The binder covered an acidic surface of the PqqA binding protein from Xanthomonas campestris pv. campestris, running from a strand and its adjoining loop across helices that also carry nonpolar side chains. The binder met this surface mainly with a long loop and its third helix. All structures and binding outcomes described here were computed, not measured.

Target sequence: MSTISRDSCPALRAGVRLQHDRARDQWVLLAPERVVELDDIALVVAQRYDGTQSLAQIAQTLAAEFDADASEIETDVIELTTTLHQKRLLRL

Starting binder, the first working design: MVKLYRVGRYAIVLLDGERYYLDENGNEVPASEVERLADVEELLRSGRPLREFRSNEENYESLERYRRRVLRFAAALYRRALRAQ

Modelled complex:
Amino acid sequence: MSTISRDSCPALRAGVRLQHDRARDQWVLLAPERVVELDDIALVVAQRYDGTQSLAQIAQTLAAEFDADASEIETDVIELTTTLHQKRLLRL
Amino acid sequence: MVKLYRVGRYAIVLLDGERYYLDENGNEVPASEVERLADVEELLRSGRPLREFRSNEENYESLERYRRRVLRFAAALYRRALRAQ
Repeated sequence: MSTISRDSCPALRAGVRLQHDRARDQWVLLAPERVVELDDIALVVAQRYDGTQSLAQIAQTLAAEFDADASEIETDVIELTTTLHQKRLLRL
Repeated sequence: MVKLYRVGRYAIVLLDGERYYLDENGNEVPASEVERLADVEELLRSGRPLREFRSNEENYESLERYRRRVLRFAAALYRRALRAQ
């Protein structure tokens, strides 16, 4: 598997989609082999995986939106993205 | 499942049955600094949260990372709510 870095521009892997489970009022990443429940923090990040924004760019955007430290947000984004990539939910 | 309440300049974050007391910058403060300003038990029992959001420990590498990110996100929501006032 490719290593995730601040320059990675991930997108959802083919066949993976972000879906609202209305019965549980829960957002999920729905894949053929698994379902990953996202909390609202993870959702904010996952909504920005478009294959064109680097993780550094995503982190800068979120830091500005939430008036937070960009370096800390970048670390959080990279860690979450690494977890989701290890679960085979993303393509780089 | 995470509920955020305001007490003056402080926030109370209720996460998985645990209480965290934060200043306006998201730094933890002693519970006594906040509890002397309000009846916290009544607030948590019958008050309306300023904000609510979902958290899921399974999205994180460790419990420490989970709590830190939840509290940071709560602090950010708190600051945004204050600006909108």

## Variant 1: S55->N and N56->R

In the binder's loop, S55 grazed target D39, while N56 lay against D39 and hydrogen-bonded to it and to the backbone of target E37. The variant was predicted to bind more weakly and was dropped. It had no reliable bound model. Arginine may have fitted poorly in asparagine's place, but neither mutation was tested alone.

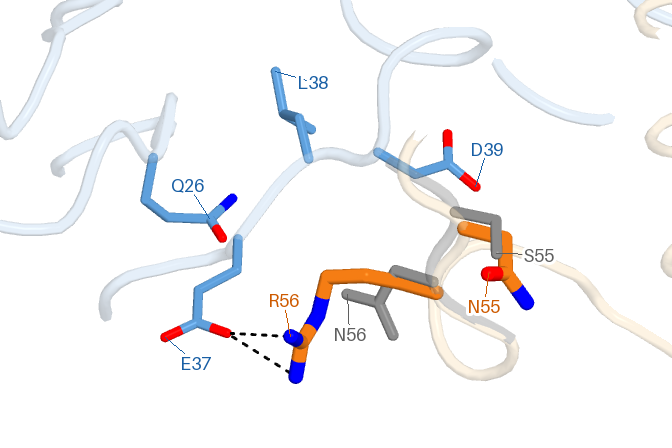
N56->R and S55->N near target E37 and D39, with old side chains gray, new ones orange and target residues blue. The close-ups each come from a single predicted structure, whose polar contacts are dashed; the description keeps to bonds found in a majority of the models.

## Variant 2: N56->Y and R65->H

Binder N56 was replaced again, along with R65 of the third helix, which formed a salt bridge with target E79. Predicted binding weakened, and the pair was discarded. No trustworthy complex emerged, though the two losses involving N56 hinted that its small amide mattered.

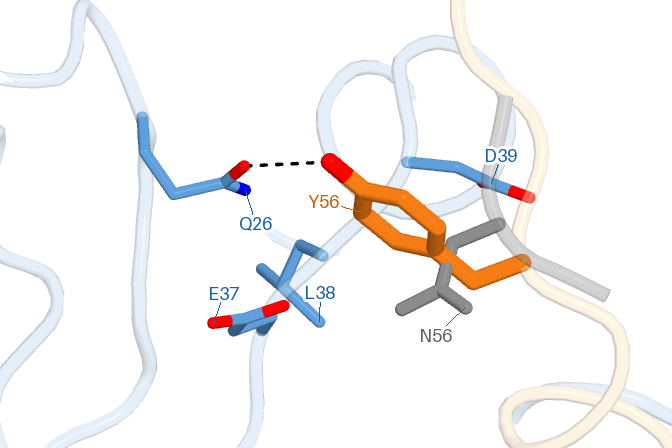
N56->Y beside target Q26, E37, L38 and D39.

## Variant 3: R54->K and E61->Y

Binder R54 made a salt bridge with target D25 and hydrogen bonds to D25 and D40, while binder E61 hydrogen-bonded to target T83. This pair was predicted to bind more weakly and was set aside. Its placement was uncertain. Lysine keeps the charge but may not reproduce arginine's hydrogen bonds, although the tyrosine could also have been responsible.

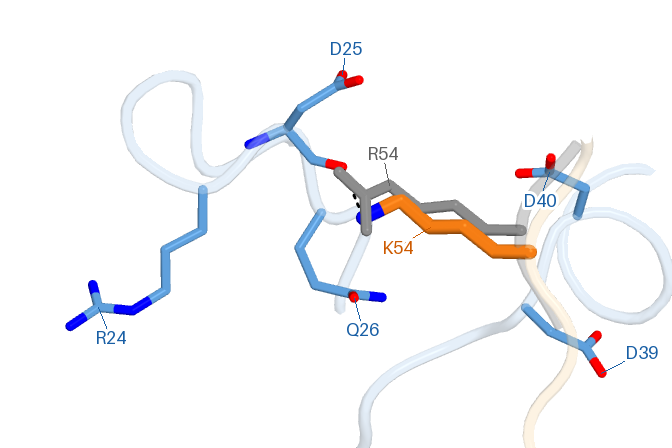
R54->K near target D25, Q26 and D40.

## Variant 4: E61->P

Loop residue E61, the partner of target T83, now changed alone. The variant was predicted to bind more tightly and became the working design. Proline only brushed T83, but binder N59 and R65 gained packing against target L38 and E79, respectively. Stiffening the loop or removing a negative charge may have helped in this setting.

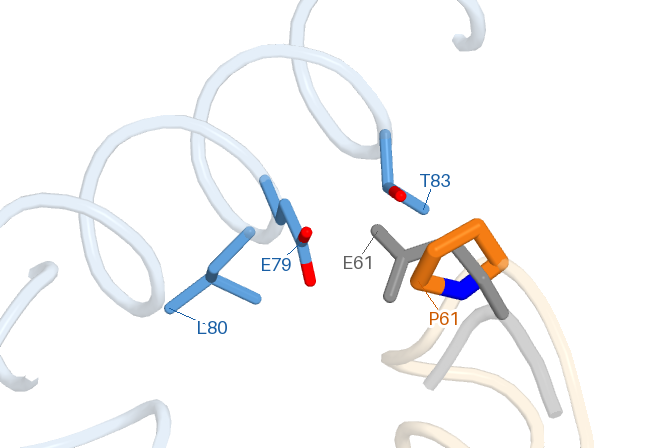
E61->P beside target E79, L80 and T83.

## Variant 5: R54->F

Binder R54 now engaged target Q26 as well as D25 and D40. With phenylalanine there, the design was predicted to bind far more weakly, so arginine stayed. No dependable bound arrangement was found, plausibly because a nonpolar ring cannot supply the salt bridge or side-chain hydrogen bonds.

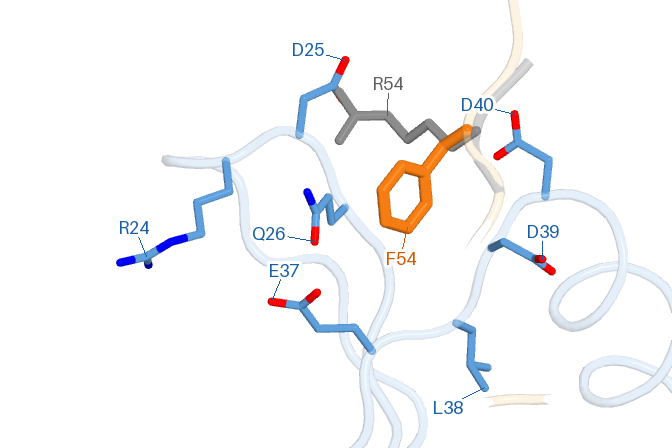
R54->F near target D25, Q26, D39 and D40.

## Variant 6: E57->R and Y78->L

Neither E57 in the binder's loop nor Y78 in its third helix touched the target consistently. Tighter binding was predicted, and both mutations were kept. The new residues made no steady contact either, and some packing against target I41 and L38 disappeared, so the contacts did not explain the gain. A more positive binder may have suited the acidic surface.

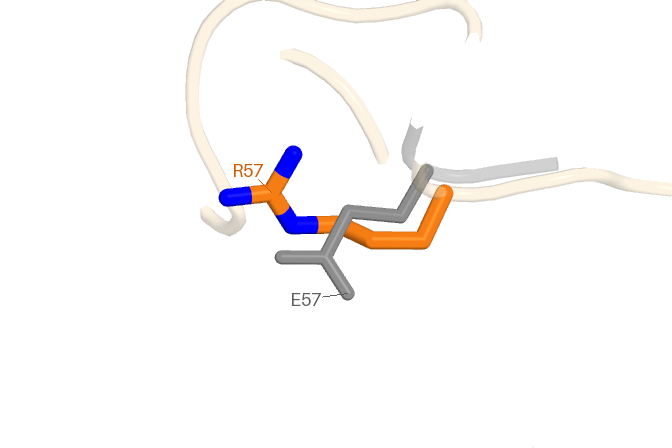
E57->R, with no target residue close enough to draw.

## Variant 7: R68->H and R79->D

On the third helix, R68 had no steady partner at this stage, while R79 hydrogen-bonded to the backbone of target D67. The variant was predicted to bind far more weakly and was rejected. The new aspartate sat near D67, suggesting charge repulsion, and binder R72 lost its salt bridge to target D76. The histidine made no lasting contact, but its effect could not be separated.

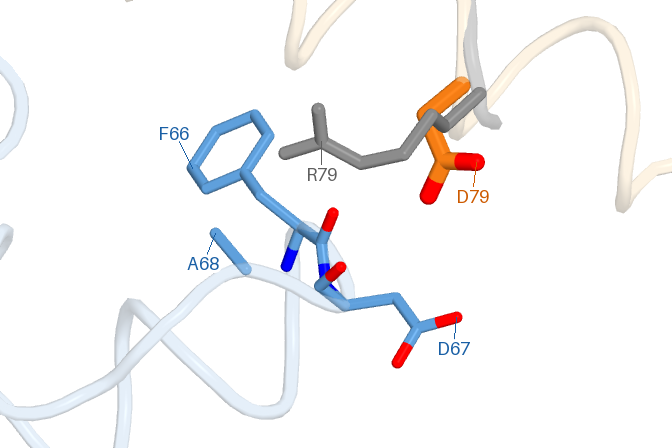
R79->D beside target F66, D67 and A68.

## Variant 8: R65->N

Binder R65 rested against target E79 and paired with its charge. Asparagine was predicted to make binding slightly tighter and joined the working design. It hydrogen-bonded to E79, and binder R83 gained contact with target D67. A short polar group was apparently enough here.

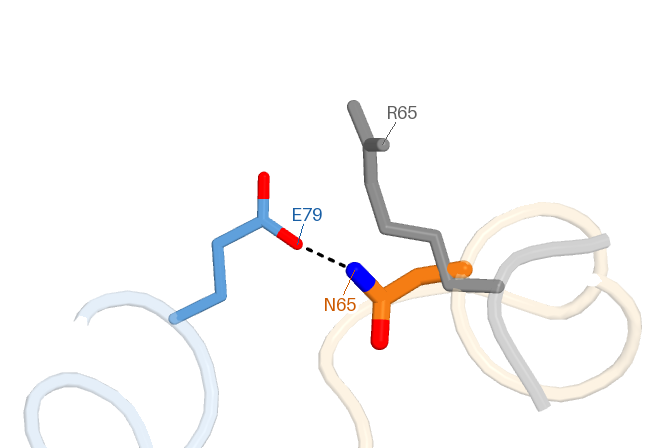
R65->N beside target E79.

## Variant 9: E58->R and R72->S

Binder E58 grazed target K87, while binder R72 lay against target E72 and formed a salt bridge with D76. Predicted binding was about the same, and neither mutation was kept. Both new residues made only glancing contact. Binder R68 picked up a salt bridge to target D76, perhaps offsetting those lost.

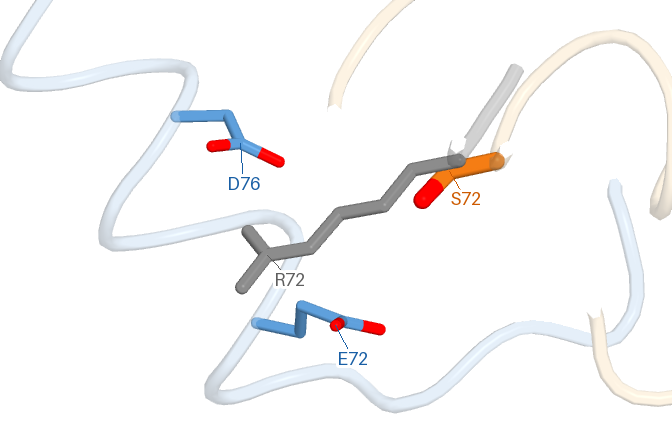
R72->S near target E72 and D76.

## Variant 10: S55->I and N59->F

Binder S55 scarcely reached target D39, whereas binder N59 hydrogen-bonded to the backbone of target E37 and D39 and nestled against L38 and A42. The pair was predicted to bind more weakly and was dropped. Isoleucine reached target I41, and phenylalanine touched a broad patch including V36, L38 and L80. That packing probably could not repay the lost backbone hydrogen bonds and the disturbed contacts of binder R54.

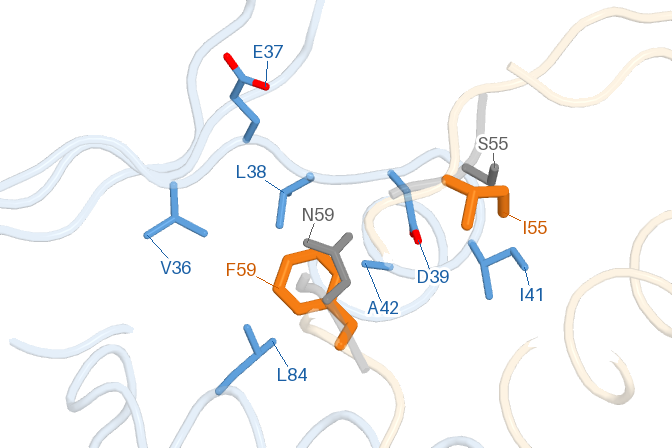
N59->F and S55->I among target V36, E37, L38, D39 and I41.

## Variant 11: Y60->W

Binder Y60 lay against target D39 and hydrogen-bonded to it. Weaker binding was predicted for tryptophan, so tyrosine remained. The larger ring kept a hydrogen bond to D39 and reached target I41, A42, D76 and L80, but binder R54 and R68 lost salt bridges. Its bulk may have shifted the surrounding interface.

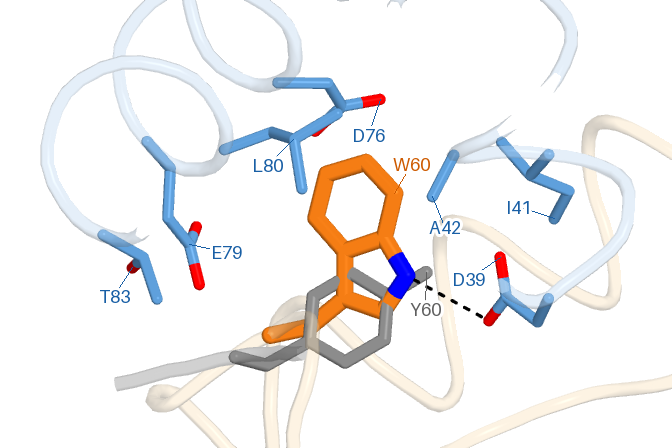
Y60->W among target D39, I41, A42, D76 and L80.

## Variant 12: N59->A

Binder N59, which held the backbone of target E37 and D39, now changed alone. The alanine variant was predicted to bind far more weakly and was discarded. It gave no reliable complex. Since both a small and a large nonpolar replacement had appeared in losing variants, the amide's hydrogen bonds were probably what counted.

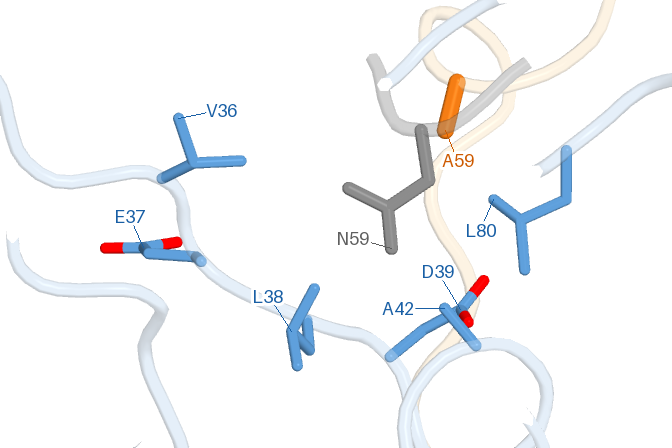
N59->A near target E37, L38, D39 and A42.

## Variant 13: R72->K

Binder R72 still touched target E72 and paired with D76. With lysine, the design was predicted to bind more tightly, and the mutation was carried forward. Lysine only skimmed target E72, and binder R69 lost a salt bridge to target E79, leaving the gain unexplained by contacts.

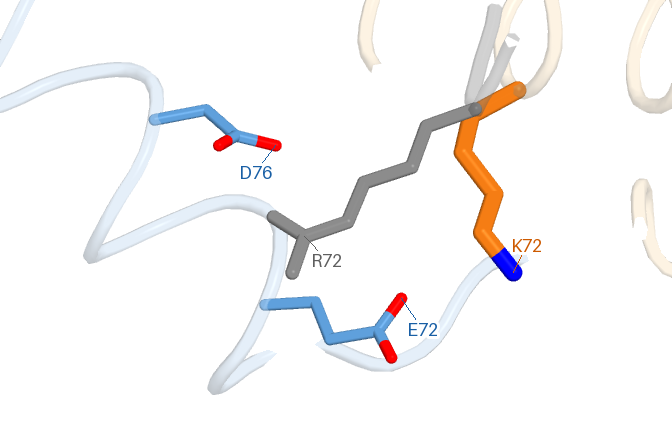
R72->K near target E72 and D76.

## Variant 14: P61->E

Binder P61, in light contact with target T83, reverted to its starting identity. Predicted binding hardly changed, and proline stayed. Glutamate regained its hydrogen bond to T83, while binder R54 traded its salt bridge with target D25 for a hydrogen bond to Q26. Proline's earlier advantage thus seemed to depend on the surrounding sequence.

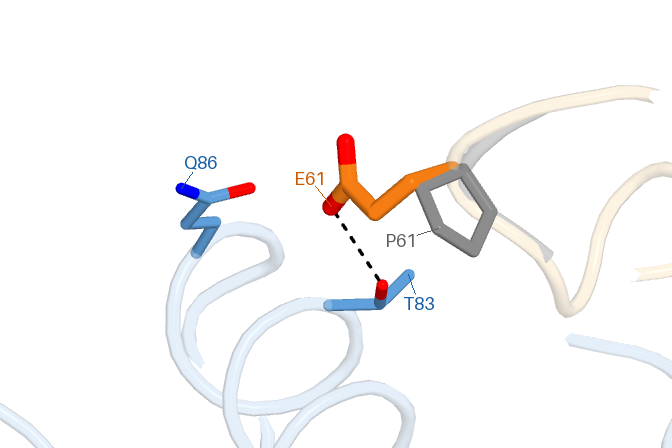
P61->E beside target T83 and Q86.

## Variant 15: R69->W and R79->N

Binder R69 formed a salt bridge with target D76, and binder R79 hydrogen-bonded to the backbone of target F66 and D67. The variant was predicted to bind more tightly and became the working design. Tryptophan settled among target I41, V45, I73, V77 and L80 and hydrogen-bonded to the backbone of D76, while asparagine had no steady partner. Filling this nonpolar pocket was the likelier cause, although no variant isolated it.

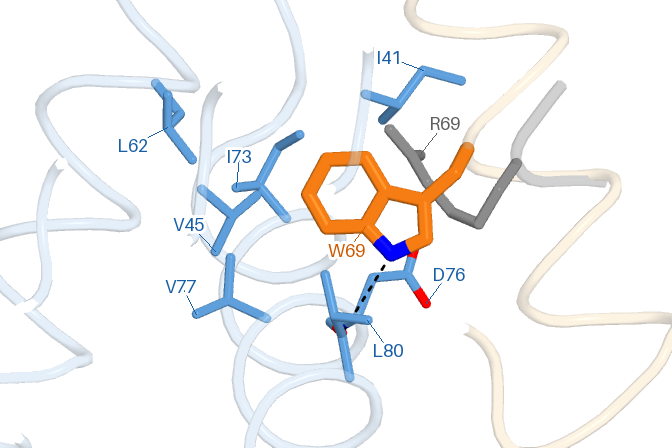
R69->W among target I41, V45, I73, D76, V77 and L80.

## What the predictions favored

Variant 15 was the best design overall and was predicted to bind far more tightly than the start. It carried E57->R, E61->P, R65->N, R69->W, R72->K, Y78->L and R79->N.

Final binder: MVKLYRVGRYAIVLLDGERYYLDENGNEVPASEVERLADVEELLRSGRPLREFRSNRENYPSLENYRRWVLKFAAALLNRALRAQ

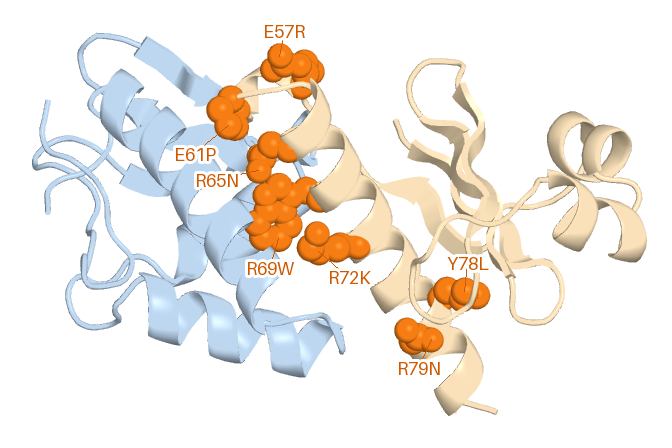
The final complex, with the target pale blue, the binder pale orange and the mutated side chains as orange spheres.

In the binder's loop, the predictions favored precise polar contacts: arginine at 54 for target D25 and D40, asparagine at 59 and probably 56 for the target backbone around E37, and tyrosine over tryptophan at 60. Along the third helix, they favored tryptophan at 69 in the nonpolar pocket, beside the unchanged F73 on target I41 and F66. Asparagine at 65 and lysine at 72 suited the acidic rim, with the lysine reaching target E72 and D76 in the final model.

The predictions argued against nonpolar replacements at binder positions 54 and 59, extra loop bulk that displaced polar contacts, and, less certainly, a negative charge beside target D67.